Engineer: What surface does this minibinder cover on the nucleoside diphosphate kinase regulator from the Parcubacteria group?

The target is: MNTIYITKNDYEKLMSLINEKSSYDEHDKNLLAELGRATIVASQEIPNDVITMNSLVIFSDTQSGNQLEYWLVFPEDADITQKKISIFSPIGCALLGYKIGDLIEVDIPGGKKKLKVEKILHQPEAEGNYE

The starting binder is: PLEDEIEYLYEFAPAFSEFLEYIRENGKDISKEEVDERFNEIIDRFFEIIKEESENDEEYEKKYDKLELPLSIYYSEVMAEYDRLKRKQ

The predicted pose of the binder on its target:
């Protein structure tokens, strides 16, 4: 099982958002499970190759070889026309905390997909942005 | 290649952008069944065009395979916005 890392700031914000919900869907439950097993680190100590909130990530569909580029954002900032996917979406909740080279399995309507984290083009923490 | 599927979606299916706007403006007043019906109509037209532009079944299937994940992401984000609007009253 891959180790995932989440910044303390991101953890606290996500737990707050989840706790404000009146009910949990499948994606909420999956995200909560990931948060529960994550290694929590200070924002200044998160490795540069880990996906954090507001990161710009390139990942590939290992079957087709297709590479996709998306920002991983909080729900209020989600906008697929700007390539911003919500942390609460099926793909979004699967990405957080994984690092370059990791393989991630996700469920989509067409079946299971295995994704590979290829690059992180922007990580806020790598640029000193800890909020 | 990293943005090709998004550019392709915009070039051949501008209706996806209009549909997202429609959901943002009207989502509280429409049923999920109607949202799904409209999305499926857009998808059907989109793939009819792609099939017509493909030289053979193999080329069509390659395009389909590349678009499956981006379209699934798009649908998931649209439905997340729709669900959010329904919950807010």
């Amino acid at each position: 099982m891959n180790t995932i890392y989440i910044t303390k700031n991101d953890y606290e914000k996500l737990m707050s958002l989840i706790n404000e919900k009146s009910s949990y869907d499948e994606h909420d439950k999956n995200l909560l499970a990931e948060l529960g097993r994550a290694t929590i680190v200070a924002s200044q100590e998160i490795p540069n190759d880990v996906i954090t909130m507001n990161s710009l990530v390139i990942f590939s569909d290992t079957q087709s070889g297709n590479q996709l580029e998306y920002w991983l954002v909080f729900p209020e900032d989600a906008d697929i026309t700007q390539k911003k996917i919500s942390i609460f979406s099926p793909i979004g909740c699967a990405l957080l905390g994984y690092k370059i080279g990791d393989l991630i399995e996700v469920d989509i309507p067409g079946g299971k997909k295995k994704l590979k984290v290829e690059k992180i083009l922007h990580q806020p923490e790598a640029e000193g942005n800890y909020e | 290649p990293l943005e090709d599927e998004i550019e392709y979606l915009y070039e051949f299916a501008p209706a996806f952008s209009e549909f997202l706007e429609y959901i943002r403006e009207n989502g509280k007043d429409i049923s999920k069944e109607e949202v799904d019906e409209r999305f499926n109509e857009i998808i059907d037209r989109f793939f009819e065009i792609i099939k017509e532009e493909s030289e053979n079944d193999e080329e069509y299937e390659k395009k389909y395979d590349k678009l499956e994940l981006p379209l699934s992401i798009y649908y998931s984000e649209v439905m997340a916005e729709y669900d959010r609007l329904k919950r807010k009253q």

Analyst: Mainly through its third helix, it covers a hydrophobic patch with polar neighbours, including target Leu68, Tyr70, Ile80, Ile91 and Ile108. All structures and outcomes here are computed, not measured. Each mutant is compared with the parent, the best design so far.

Engineer: How do R24K, K66I, S76G and D83K alter recognition of the target?

Analyst: Predicted recognition improves, making this the parent. Binder Lys83 gains a salt bridge to target Asp25, while Ile66 trades a backbone hydrogen bond to target Asn66 for packing. Binder Gly76 only grazes target Pro90, and position 24 has no lasting contact. No single mutation can take the credit.

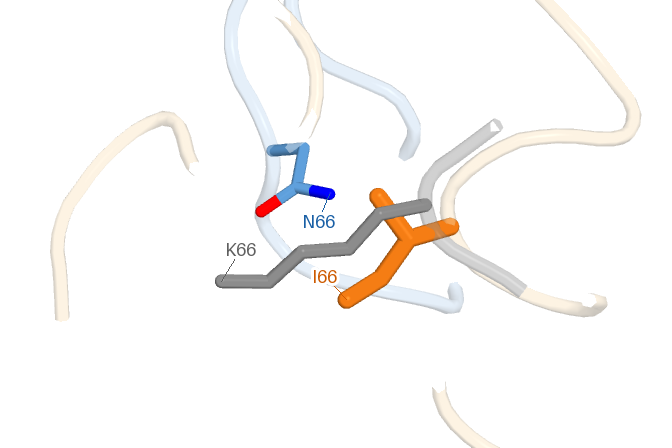
K66I beside target Asn66, with the old side chain gray, the new one orange and target residues blue. Dashes in these pictures mark polar contacts in a single prediction; a bond that most other predictions lack is treated as absent in the text.

Engineer: In what direction, if any, would L2Q and L69I move binding?

Analyst: Sharply downward, with no reliable placement predicted. The parent's Leu2 hardly reaches the target, but its Leu69 rests against target Asp61 and Leu68. Isoleucine, branching nearer the backbone, may fit poorly there.

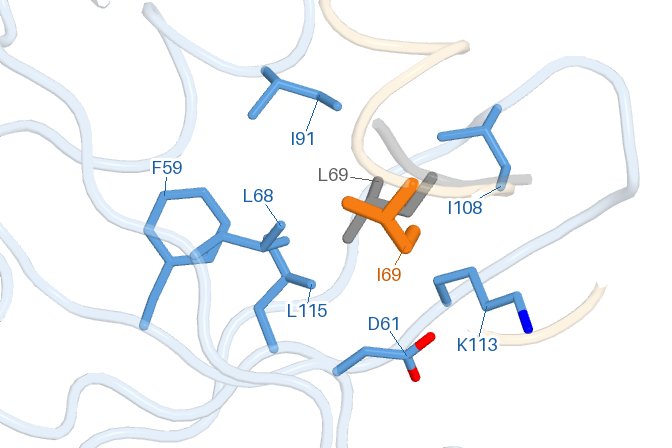
L69I with target Asp61, Leu68 and Ile108.

Engineer: What are E3Y, I73M, E77K and R87L likely to do to binding?

Analyst: Likely diminish it greatly; the predicted complex is uncertain. The parent's Glu77, on helix 3, hydrogen-bonds to target Ser89 and the Ser86 backbone. Lysine cannot accept hydrogen bonds, a plausible cause among four mutations.

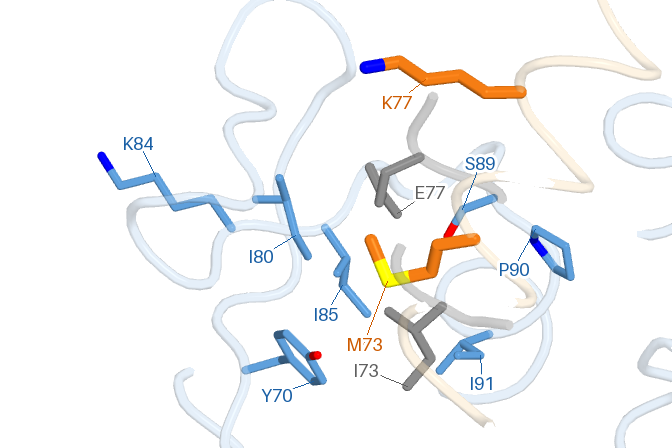
I73M and E77K with target Tyr70, Ile85, Ser89 and Ile91.

Engineer: With Y74M, would the binder hold on more firmly?

Analyst: Yes, more firmly in the prediction, and this becomes the parent. Both side chains contact target loop residue Ile80, but binder Tyr10 now packs against and hydrogen-bonds to target Tyr70, and binder Ala13 meets target Thr81. Slimmer, flexible methionine may let helix 1 settle closer.

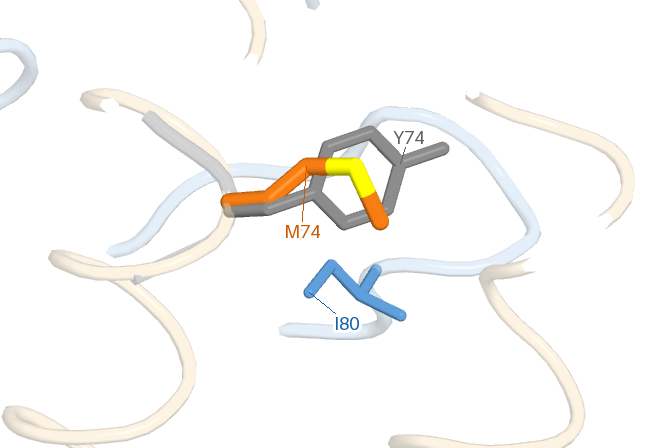
Y74M beside target Ile80.

Engineer: Should I expect F16I and I73L to boost binding?

Analyst: No, expect a decline. Binder position 16 skims target Ile80 either way. Binder Leu73 keeps target Tyr70 and Ile91 but loses Phe59, so side-chain shape may matter against these hydrophobic residues.

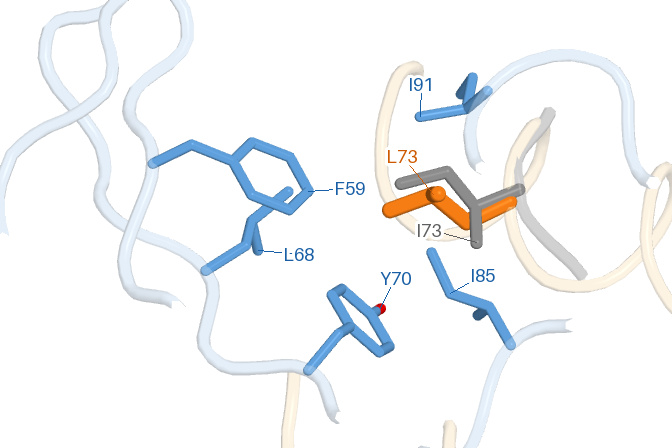
I73L with target Phe59, Tyr70 and Ile91.

Engineer: How do I73Q and E77K alter recognition?

Analyst: Predicted recognition worsens greatly, leaving no convincing docked arrangement. Glutamine would bring a polar amide to target Phe59, Tyr70 and Ile91, and lysine reverses binder Glu77's charge. Either could be responsible.

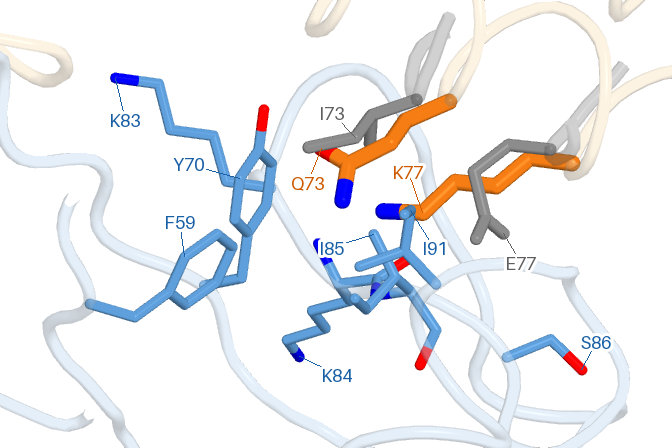
E77K and I73Q laid onto the parent's pose, with target Tyr70, Ser86 and Ile91.

Engineer: Which way would E7D, A13V, L69M and E77A move binding?

Analyst: Steeply downward in the model, and the binder shifts. Its Met69 reaches more target residues, but its Ala77 loses glutamate's hydrogen bonds. On helix 1, Asp7 lacks the salt bridge to target Lys83, and Val13 leaves target Ile80 and Thr81. Extra packing apparently cannot compensate.

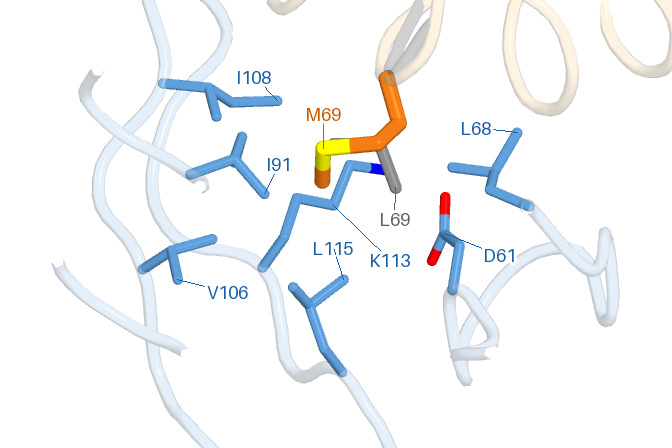
L69M among target Leu68, Ile91, Ile108 and Leu115.

Engineer: What are Y10K, E68D, I73T and E77G likely to do?

Analyst: Likely weaken binding severely, with no dependable placement. The binder gives up its ring against target Tyr70, shortens the acid paired with target Lys113, makes position 73 more polar and loses its side chain at 77. The effects cannot be separated.

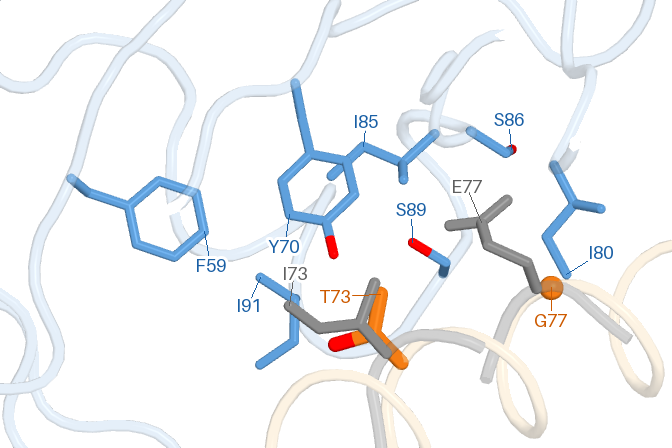
I73T and E77G laid onto the parent's pose, with target Tyr70, Ser86 and Ile91.

Engineer: Would E81R and R84Y give a firmer hold?

Analyst: Yes, a firmer one is predicted, and both carry forward. The old helix 3 residues only brush target Pro75. Now binder Arg81 hydrogen-bonds to its backbone, and binder Tyr84 lies against target Pro75 and Glu76. A long hydrogen-bond donor and a broad ring seem to suit this edge.

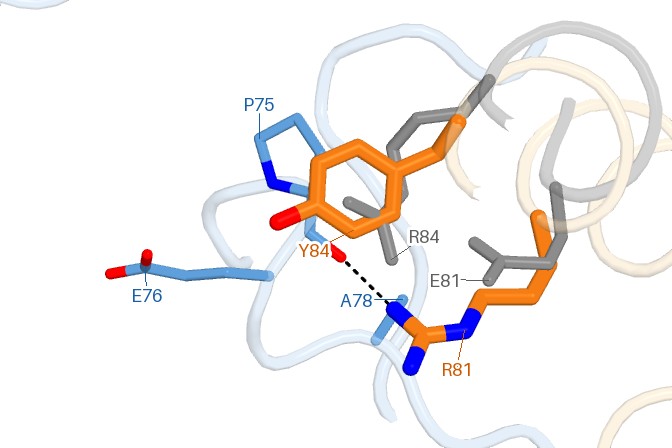
R84Y and E81R with target Pro75, Glu76 and Ala78.

Engineer: Should I expect a boost from L2E, A13M, S72D and E77M?

Analyst: No, expect a large decline. Binder Asp72 still touches target Ile108, but Met13 loosens against target Ile80 and Thr81. Binder Met77 keeps the packing with target Ile80 and Ile85 without the hydrogen bonds, suggesting that packing alone is insufficient there.

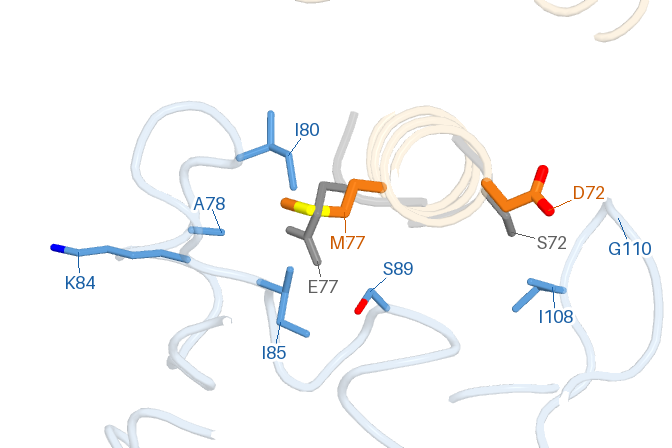
E77M and S72D with target Ile80, Ile85 and Ile108.

Engineer: How do A13I, R38E, M74I and E77G affect recognition?

Analyst: Modelled recognition worsens greatly. Binder Gly77 loses that position's contacts, while Ile13 and Ile74 give up most or all of their contact with target Ile80. Binder position 38 stays off the interface, so the losses around that target loop probably matter more.

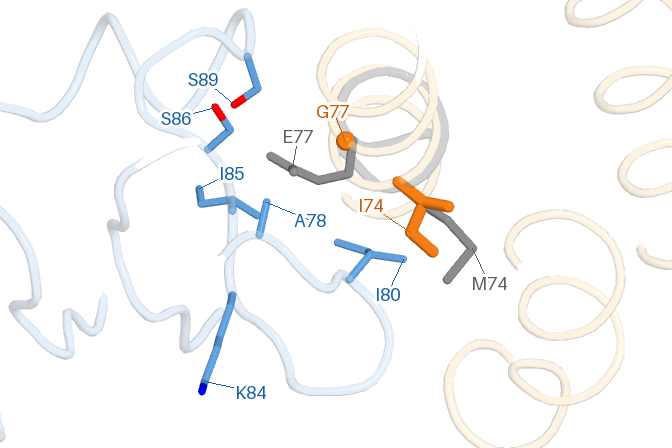
E77G and M74I with target Ile80, Ile85 and Ser86.

Engineer: In what direction would E68S move binding?

Analyst: Downward, by prediction. Binder Glu68, on helix 3, leans on target Ile108 and forms a salt bridge with target Lys113. Short, neutral serine does neither, which probably explains the decline.

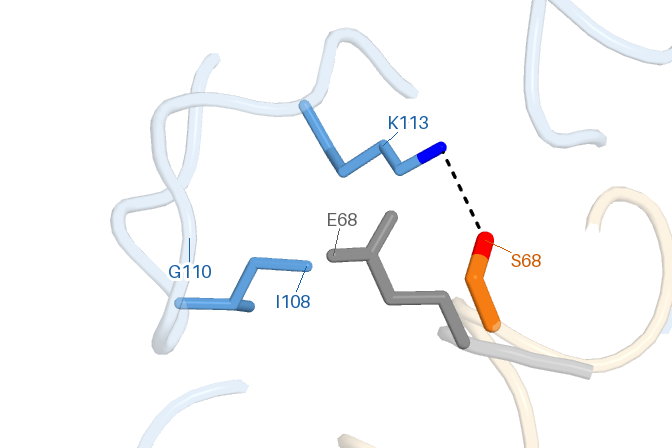
E68S with target Ile108 and Lys113.

Engineer: What are S17E and I73V likely to do to binding?

Analyst: Likely enhance it, and this mutant becomes the parent. Where serine only grazes the target loop, binder Glu17 packs along target Asp79, Ile80 and Thr81 and hydrogen-bonds to the Ile80 backbone, despite Asp79's like charge. Binder Val73 loses target Phe59, as leucine does, so that contact seems dispensable. Valine's isoleucine-like branching may suit the site, or Glu17 may offset a cost.

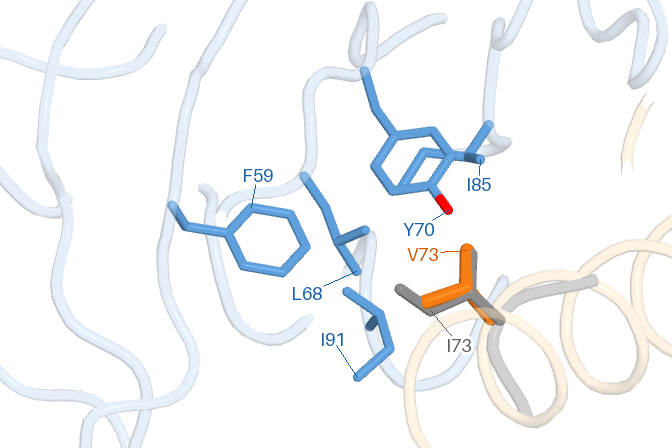
I73V with target Phe59, Tyr70 and Ile91.

Engineer: With P70N and R81E, would the binder hold more firmly?

Analyst: No, far less firmly in the prediction, which finds no trustworthy placement. The parent's Pro70 sits against target Leu68, and its Arg81 now hydrogen-bonds to the target's Ala78 backbone. Replacing a nonpolar ring and reversing a charge could disturb both.

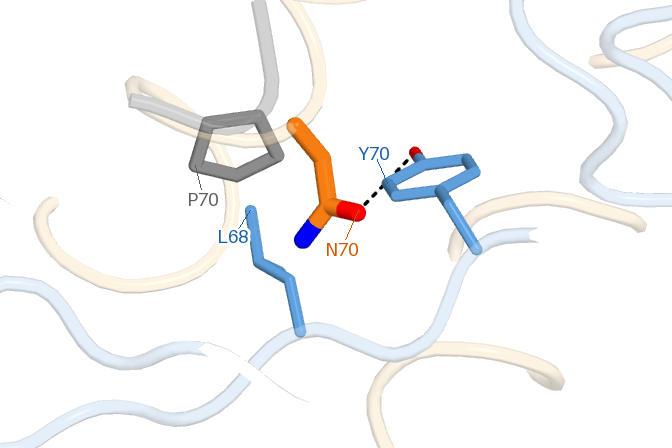
P70N with target Leu68 and Tyr70.

Engineer: Should I expect Y10I and E17N to boost binding?

Analyst: No, expect a steep decline. Binder Ile10 loses tyrosine's contacts with target Tyr70, Ile80 and Lys83, and binder Asn17 merely brushes target Thr81. Neighbouring helix 1 contacts go too, suggesting that these shorter side chains cannot anchor it.

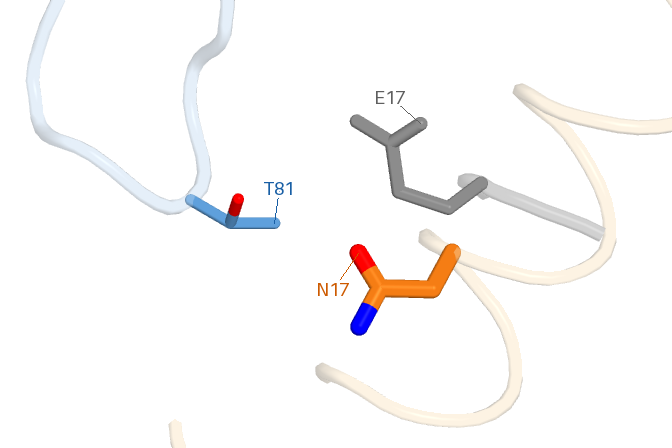
E17N near target Thr81, with the parent laid onto the mutant's pose.

Engineer: How do E77G and R81E alter recognition?

Analyst: Predicted recognition worsens greatly. Binder Glu81 still touches target Ala78 and finds a hydrogen bond to the target's Ile80 backbone. Binder Gly77 loses its packing and the bond to target Ser86, making it the likelier cause.

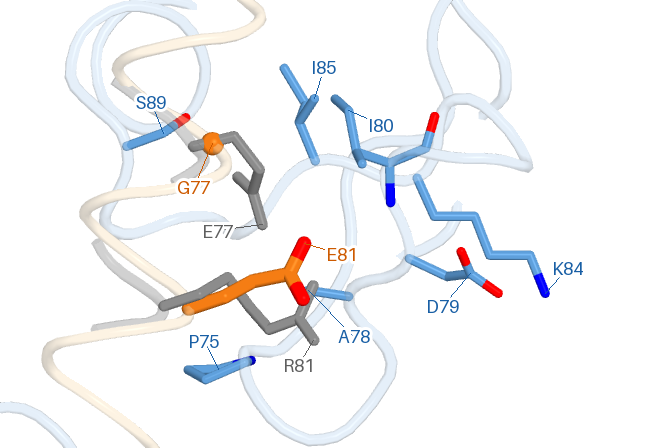
E77G and R81E with target Ala78, Ile80, Ile85 and Ser89.

Engineer: Which design is best overall?

Analyst: The one carrying S17E, R24K, K66I, I73V, Y74M, S76G, E81R, D83K and R84Y. It is predicted to bind far better than the start, with a confidently modelled interface.

Its sequence is: PLEDEIEYLYEFAPAFEEFLEYIKENGKDISKEEVDERFNEIIDRFFEIIKEESENDEEYEKKYDILELPLSVMYGEVMARYKYLKRKQ

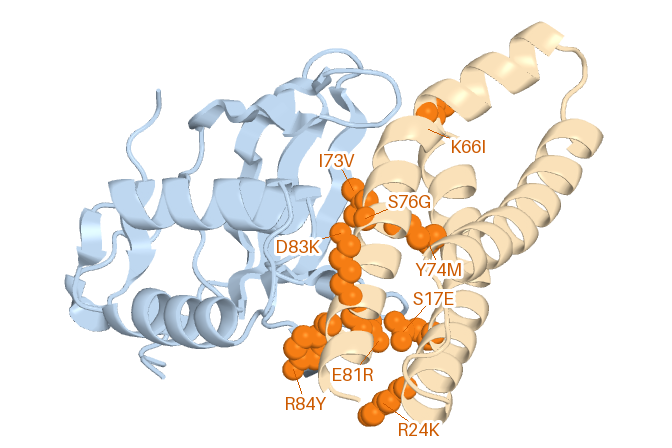
The final complex, with the target pale blue, the binder pale orange and side chains that differ from the start as orange spheres.

Engineer: So what does this target want from a binder?

Analyst: The predictions favor nonpolar side chains along helix 3: Leu69 and Pro70 against target Leu68, valine or isoleucine at 73 against target Tyr70 and Ile91, and methionine at 74 against target Ile80. They also favor binder Glu77 bonding to the target's Ser86 backbone. Every mutant replacing it fares far worse, though none changes it alone.

Around that core, they favor binder Glu68 and Lys83 opposite target Lys113 and Asp25, and binder Arg81 and Tyr84 along target Pro75 to Ala78. On helix 1, Tyr10 and Glu17 combine packing with hydrogen bonds, with small Ala13 between them.

They argue against serine at binder position 68. Less certainly, since the mutations come in groups, they disfavor polar residues at 70 or 73, bulk at 13, an acid at 81, and shorter side chains at 10 and 17.